# An antibody Fv against a FeoA-like protein: the interface under mutation

The target is a ferrous iron transporter FeoA-like domain-containing protein from Bacillota, possibly a single domain of it.

Target: MSIDGGCLSLISLSDVSTGAYCHIAAVELEGLLRRRILDLGMIPGTLVKCVRRSAAGDPIAFAVRGSTIALRNEDARCIKVYPTN

Starting design: VH: QVQLVQSGAEVKKPGASVKVSCKASGYTFTDYLMHWVRQAPGQGLEWVGWIMIGIGVAFYAQKFRGRVTMTRDTSISTAYMELSRLRSDDTAVYYCARNYGEGPGSPEGFGPWGRGTLVTVSS VL: QAVLTQPPSVSGAPGQRVTISCTGSSSNSGKIKSVHWYQQLPGTAPKLLIYEDNYRPSGVPDRFSGSKSGTSASLAITGLQAEDEADYYCQSWGSNPLARVFGGGTQLTVL

In silico complex, binder last:
């Protein structure tokens, strides 16, 4: 049985709570930054965990495919995800 | 090596439903999207939708919303597309295609592709 | 809805260079989004030829190249060979970033 994704709320990766998981749905970045994000394994379908946030709230650390990467809030805002319950 | 093996050709009458399968091997099935793309005889490629295998969430092209259902069975690494209320202009080859990945950080194109499943709808 | 426009056909002689255009009709800020190209030989499934505007998957010869500027993307084929005779499709995002859209396809004839 599948769930119609058109009926689900999509959130920004920047809004994923510390310790929570999500699945990448769309990467709306362009140019070199887009290339870097895709090279790091953040592609549609990929499971990502929000590991921690700095005291300033920026950058945010994410675990993806066995690596940890840090993204600025403004960049994470351009990545849309389905949160995992 | 990645393989996508699709079910065989189908002949259906208008008003019926068809369910096409796509069995995946050679990669971690749950890590990717599976796209469905169709091609009517002599025509171009038309995107039908995708399913995010890991969580079973599907997204459909507006044209097919309400008639198409995409599902998967992770225990046998198989994706399915079911199209209901068939009409003659649904006659097409239906392809499954994984989102493209060639190592870490791979892009979002489509590949590999299945060989296609011909669905013929005729009265 | 986004539309990708390709010429219906192009032709060239062996050894020549041909280009196939892909022009977006809907775009925020007038720019075409990331573009992928597929080759479809007669009677076969499509094959990814170029991804993310200008990258080649393993096994695709370097005589195939892609570029993008403004509202348009282009596939170039140099050293044209008889086996290149096929249909070519561009593909990008729809207006909805979850949706995908194909161009109408271009039939390449090698004279």
């Amino acid at each position: 049985m599948s769930i119609d994704g058109g009926c689900l709320s999509l959130i920004s990766l920047s809004d994923v709570s510390t310790g929570a998981y999500c699945h990448i749905a769309a990467v709306e970045l362009e140019g070199l930054l887009r290339r870097r994000i895709l090279d790091l394994g953040m592609i549609p379908g990929t499971l990502v965990k929000c590991v921690r946030r700095s005291a300033a709230g920026d950058p945010i650390a994410f675990a993806v495919r066995g690596s940890t990467i840090a993204l600025r809030n403004e960049d994470a805002r351009c990545i849309k995800v389905y949160p995992t319950n | 090596q990645v393989q996508l093996v699709q079910s065989g050709a189908e002949v259906k009458k208008p008003g019926a439903s068809v369910k096409v399968s796509c069995k995946a091997s050679g990669y971690t099935f749950t890590d990717y999207l599976m796209h469905w793309v169709r091609q009517a005889p002599g025509q171009g490629l038309e995107w039908v939708g995708w399913i995010m295998i890991g969580i079973g969430v599907a997204f459909y092209a507006q044209k097919f919303r309400g008639r198409v259902t995409m599902t998967r069975d992770t225990s046998i690494s198989t994706a399915y597309m079911e199209l209901s209320r068939l009409r003659s202009d649904d006659t097409a080859v239906y392809y499954c295609a994984r989102n493209y990945g060639e190592g870490p950080g791979s892009p979002e194109g489509f590949g590999p592709w299945g060989r296609g499943t011909l669905v013929t709808v005729s009265s | 809805q986004a539309v990708l426009t390709q010429p219906p056909s192009v032709s060239g002689a062996p050894g020549q260079r041909v280009t196939i255009s892909c022009t977006g009709s809907s775009s925020n800020s007038g720019k075409i989004k990331s573009v992928h190209w597929y080759q479809q030989l007669p009677g076969t499934a499509p094959k990814l030829l170029i991804y993310e505007d200008n990258y080649r998957p393993s096994g695709v010869p370097d005589r195939f190249s892609g570029s993008k500027s403004g509202t348009s993307a282009s596939l170039a084929i140099t050293g044209l060979q008889a086996e290149d005779e096929a249909d070519y499709y561009c593909q990008s995002w729809g207006s909805n970033p979850l949706a995908r859209v194909f161009g109408g396809g271009t039939q390449l004839t090698v004279l």

All structures and outcomes here are computed predictions, untested by experiment. Numbering runs sequentially along each chain rather than following an antibody scheme.

In the starting design, heavy M52, I55 and V57 of CDR-H2 cover a patch around target H23 and Y82, while heavy G56 and A58 pair with the target's N-terminal backbone. CDR-H3 reaches target D39 and P44. Target R34, on a helix, forms salt bridges with heavy E108 and light E52 and a hydrogen bond with light S34. Each mutant is compared with its parent, the best design up to that point.

## The target's helix and the loop after it

The first mutant combines heavy G105Y with light E52W. Heavy G105 shares a backbone hydrogen bond with target D39, and light E52 bridges to target R34 and lies against L38. The pair appears highly detrimental to predicted binding and is dropped. The mutant cannot be placed reliably, so its contacts are unknown. Added bulk and lost charge are both plausible causes.

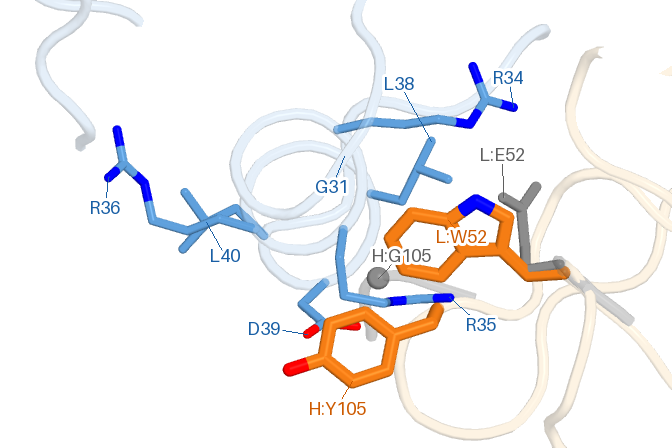
Heavy G105Y and light E52W laid onto the parent's pose near target R34, L38 and D39, with old side chains gray, new ones orange and target residues blue. The close-ups each come from a single predicted structure, whose polar contacts are dashed; the text follows the consensus of the predictions, so the two can differ.

Heavy Y32A shortens a CDR-H1 residue that only grazes target R65. This mutant is expected to bind more strongly than the parent, and replaces it. The alanine makes marginal contact with target P44 and G45, so the gain may come from removing an awkward ring.

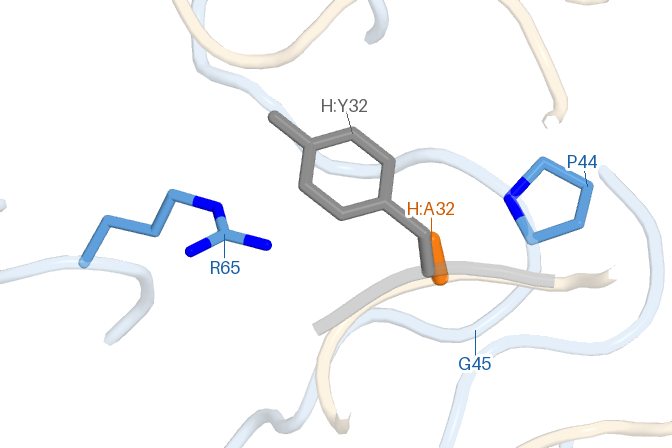
Heavy Y32A beside target P44, G45 and R65.

Heavy P104S/S106A alters CDR-H3, where the proline brushes target D39 and the serine brushes target L38, D39 and I43. The prediction is a better binder, and both mutations are kept. Neither new residue holds a steady contact, but heavy Y100 now rests on target I43 and heavy P107 on target L38, suggesting that the loop settles differently.

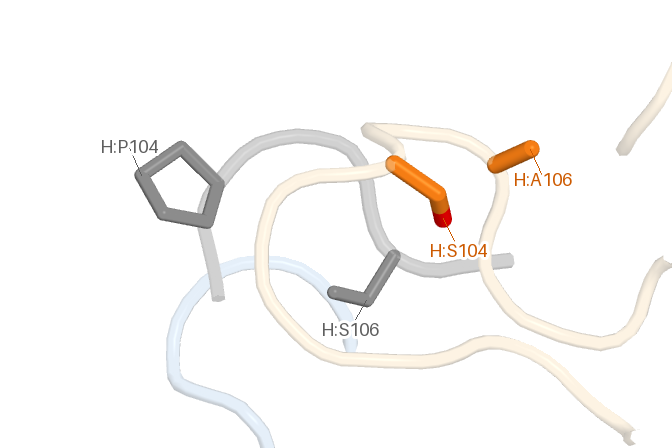
Heavy P104S/S106A, with the parent laid onto the new pose and no target residue near enough to draw.

Heavy A32Y/A106S restores two starting residues. Heavy A32 lightly touches target P44, and heavy A106 has no stable contact. It would seem that this leaves predicted affinity lower, so the alanines stay. Both restored residues lean on target I43, and the serine bonds to the backbone of target L38, but the packing of heavy Y100 and P107 is lost. The new contacts may come at the cost of a better loop arrangement.

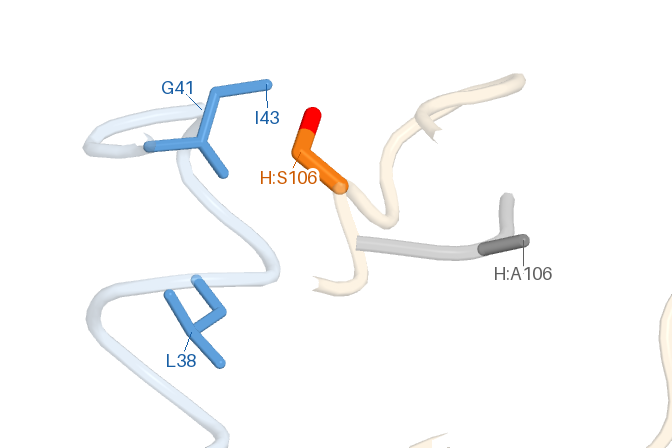
Heavy A106S near target L38, G41 and I43, with the parent laid onto the new pose.

## The target's strands and N-terminus

Heavy V57F/Y100I changes a valine seated on target L8 and Y82 and a tyrosine seated on target I43. Computationally, the mutant binds less well than the parent, which stands. The phenylalanine adds target I3 to the valine's contacts, while the isoleucine scarcely reaches I43. Either crowding in CDR-H2 or looser packing in CDR-H3 could be responsible.

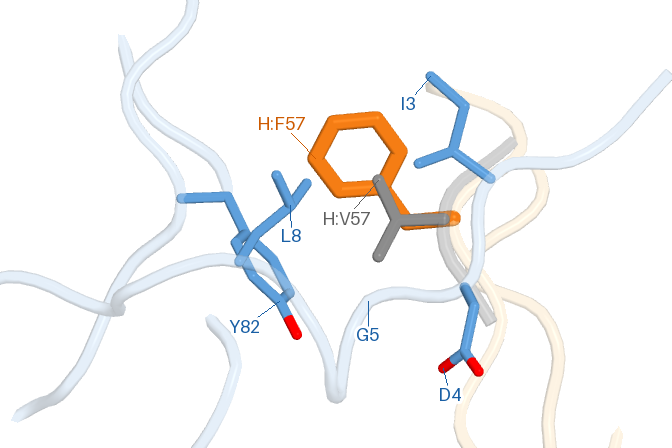
Heavy V57F among target I3, L8 and Y82.

Heavy G54A adds a methyl group at a CDR-H2 position with no lasting target contact. It appears inconsequential for predicted binding and is not kept. The alanine meets target H23, a contact perhaps too small to matter.

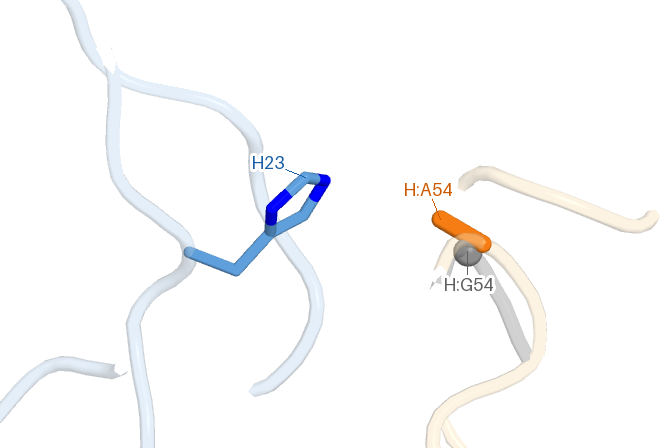
Heavy G54A next to target H23.

Heavy W50F/A58R also lies in CDR-H2, where the tryptophan skims target Y82 and the alanine, in this parent, only skims target D4 and G5. The mutant is predicted to bind more weakly and is set aside. The phenylalanine loses touch with the target, and the arginine sits loosely along target M1 to D4. Heavy Y60 comes off target D4, heavy Y100 off target I43 and light L98 off target L10, which suggests a wider loosening.

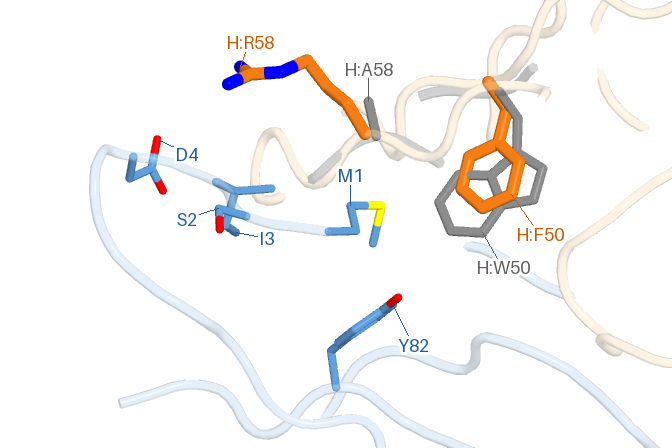
Heavy W50F/A58R with target M1 to D4 and Y82.

Heavy I55S comes with light W93R. The isoleucine covers target H23 and Y82, and the CDR-L3 tryptophan covers target V27, E28 and R34. The prediction is a probably neutral change, and the parent is retained. The serine keeps only H23, and the arginine hardly engages V27 and E28. Other packing is lost too, but a backbone hydrogen bond from heavy D31 to target T46 and contact between heavy P107 and target P44 may compensate.

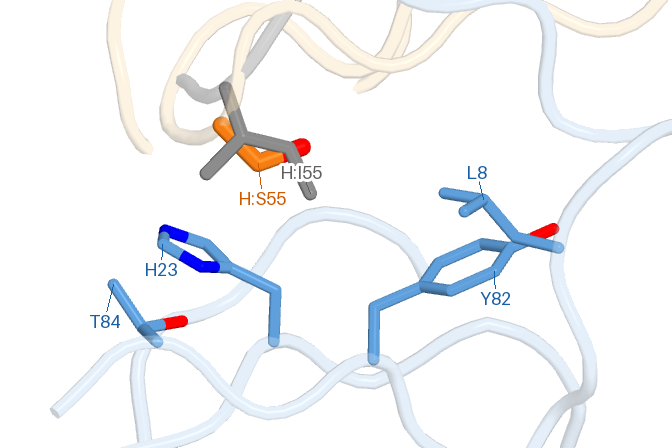
Heavy I55S near target H23, Y82 and T84.

## Around target R34, R35 and D39

Heavy D31T is paired with light S34E. The aspartate lies at the edge of target P44, G45, T46 and R65, and the CDR-L1 serine hydrogen-bonds to target R34. Modelled affinity would seem to be lower, and neither mutation is adopted. The threonine no longer reaches target R65. The glutamate gains a salt bridge to target R34, but light W93 loses that residue and heavy Y100 loses target I43. An arginine that already has acidic partners may gain little from another.

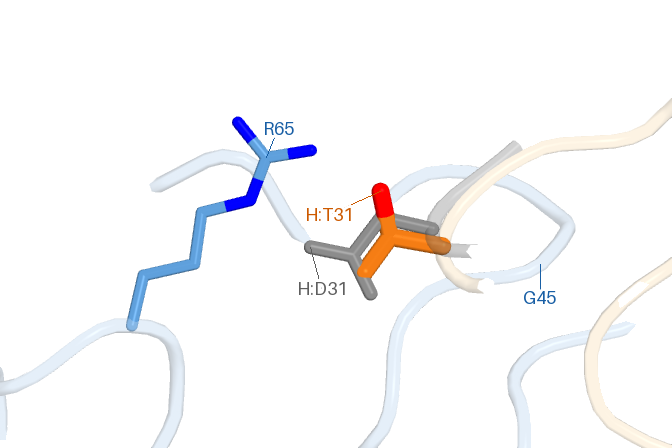
Heavy D31T with target G45 and R65.

Heavy P107G and light N54D replace a proline resting on target L38 and a CDR-L2 asparagine with no steady partner. Computationally, the mutant binds better and becomes the parent. The aspartate forms a salt bridge with target R35, while the glycine only brushes target L38 and I43. Light K33 now bridges to target E30, heavy A106 takes over target I43 from heavy Y100, and light W93 leaves target R34. Charge pairing and a more flexible loop may both help, though their shares cannot be separated.

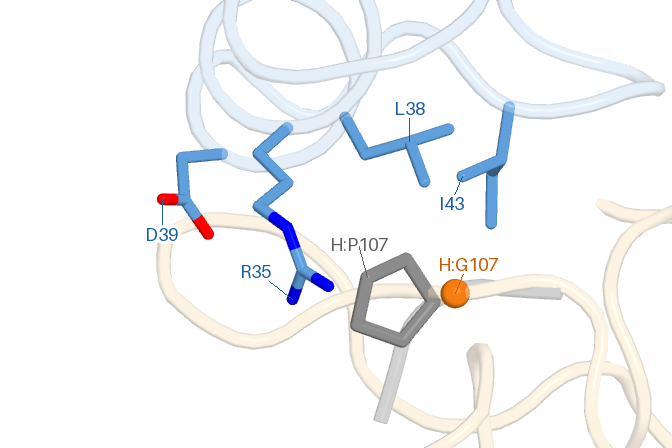
Heavy P107G near target R35, L38, D39 and I43.

Heavy G105Q with light E52L changes the glycine bonded to target D39 and the glutamate that engages target R34 and L38. The pair appears detrimental to modelled binding and is discarded. The glutamine merely grazes target R65. The leucine keeps L38 and makes a backbone hydrogen bond with target R35, but cannot pair with a charge. New light-chain bonds to target E30 apparently do not make up for the losses at D39 and R34.

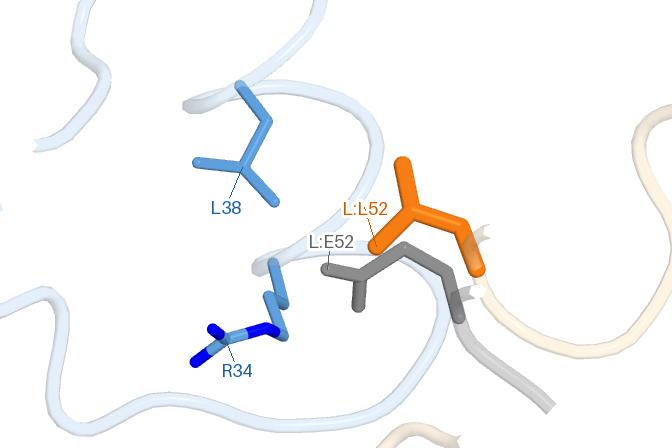
Light E52L beside target R34 and L38.

Heavy G105L/G107L replaces that same glycine and another in faint contact with target L38 and I43. Weaker binding is expected, so both glycines remain. Heavy L105 holds no target contact, and heavy L107 just reaches target I43. This stretch may need glycine's small size or backbone freedom to meet D39.

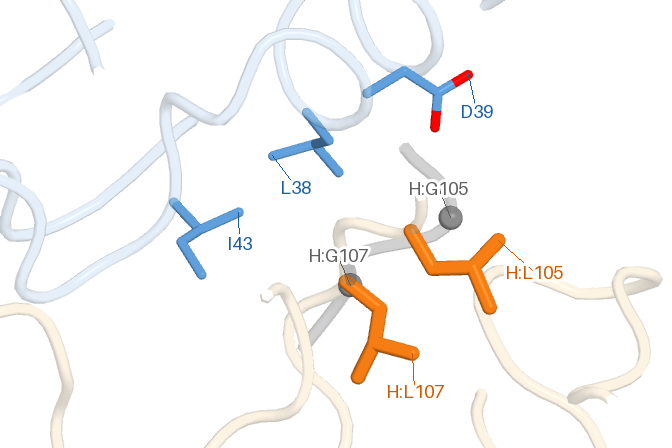
Heavy G105L/G107L near target L38, D39 and I43.

Heavy G107L/E108V again replaces the lightly engaged glycine, along with the glutamate that bridges to target R34 and rests on P44. The prediction is a worse binder, and the parent stays. The valine lies on target I43 and the leucine grazes it, while light K33 loses target E30 and light W93 loses target V27 and E28. The missing salt bridges are a likely cause, although the leucine may contribute.

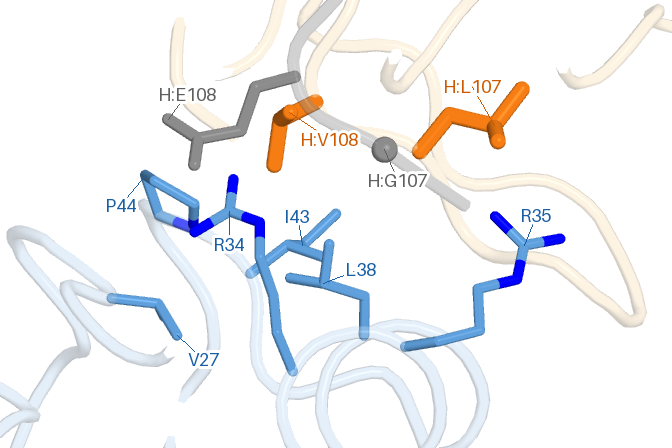
Heavy G107L/E108V with target R34, L38, I43 and P44.

## The strand face and the tip of CDR-H3

Heavy I55R and light L98G replace an isoleucine on target H23, Y82 and T84 and a leucine on target L10 and A25. It would seem that predicted affinity is far lower, and the pair is rejected. The arginine keeps only H23, and the glycine makes a backbone hydrogen bond with target E28. The Fv shifts, and heavy G56 and A58 lose their pairing with the target's N-terminus. Since serine at heavy 55 is tolerated alongside light W93R, the arginine's charge and length or the missing leucine are likelier causes than loss of the isoleucine alone.

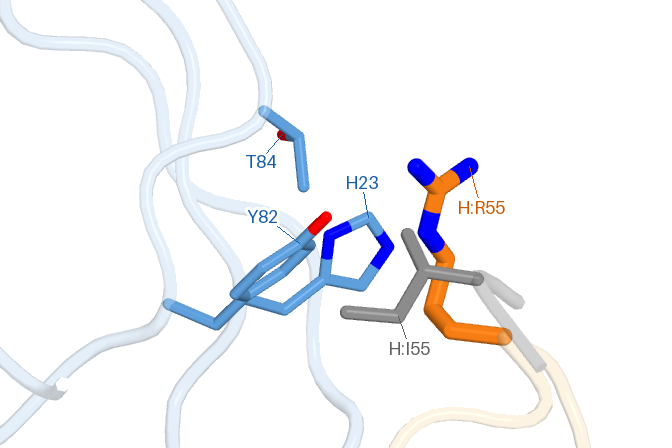
Heavy I55R beside target H23, Y82 and T84.

Heavy Y100F/S104I changes a tyrosine now barely reaching target I43 and a serine whose backbone bonds to target D39. Computationally, the mutant binds comparably to the parent and is not carried forward. The phenylalanine stays marginal, and the isoleucine keeps the bond while adding packing against D39. A backbone contact plausibly tolerates either side chain.

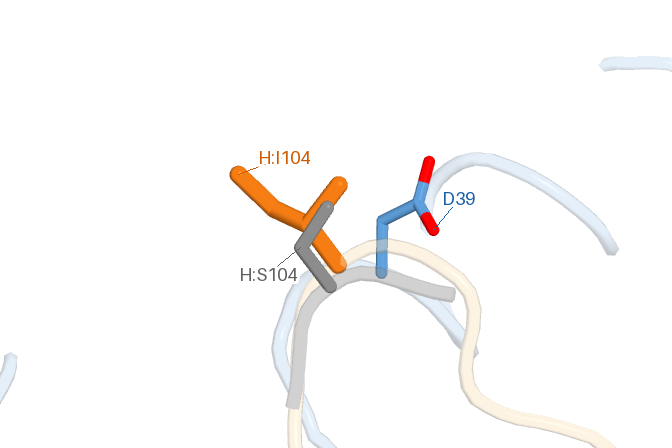
Heavy S104I next to target D39.

## The whole interface

The best design carries heavy Y32A/P104S/S106A/P107G and light N54D. It is predicted to bind far better than the start, with a confidently modelled interface.

Final design: VH: QVQLVQSGAEVKKPGASVKVSCKASGYTFTDALMHWVRQAPGQGLEWVGWIMIGIGVAFYAQKFRGRVTMTRDTSISTAYMELSRLRSDDTAVYYCARNYGEGSGAGEGFGPWGRGTLVTVSS VL: QAVLTQPPSVSGAPGQRVTISCTGSSSNSGKIKSVHWYQQLPGTAPKLLIYEDDYRPSGVPDRFSGSKSGTSASLAITGLQAEDEADYYCQSWGSNPLARVFGGGTQLTVL

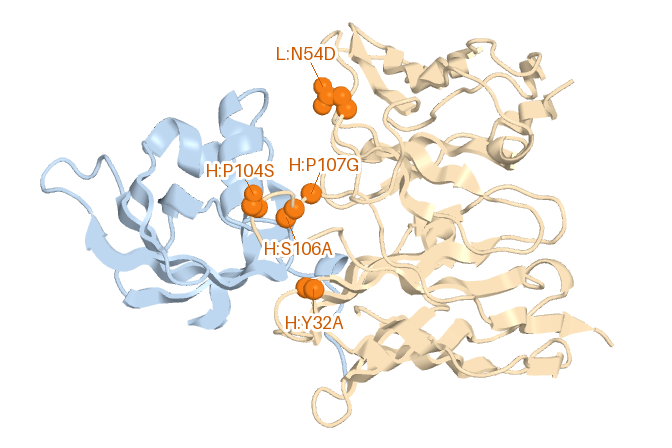
The final complex, with the target pale blue, the binder pale orange and side chains that differ from the start as orange spheres.

The predictions favor acidic side chains facing the target's helix: heavy E108 and light E52 for target R34, and light D54 for target R35. Light S34 supplies a neutral hydrogen bond to R34, and light K33 a positive charge for target E30. They also favor hydrophobic residues at heavy M52, I55 and V57 and light L98 over target H23, A25 and Y82, with heavy G56 and A58 pairing with the target's N-terminal backbone. Small residues suit heavy 32 and 105 to 107, while heavy 54 and 104 appear more tolerant.

They disfavor bulk at heavy 105 or 107, hydrophobic replacements for the glutamates at target R34, and a further acid at light 34. Mutants with arginine at heavy 55 or 58, phenylalanine at heavy 57 or glycine at light 98 also fare poorly. Only heavy Y32A and G54A are tested alone, so the other preferences are inferred from paired mutations and modelled contacts.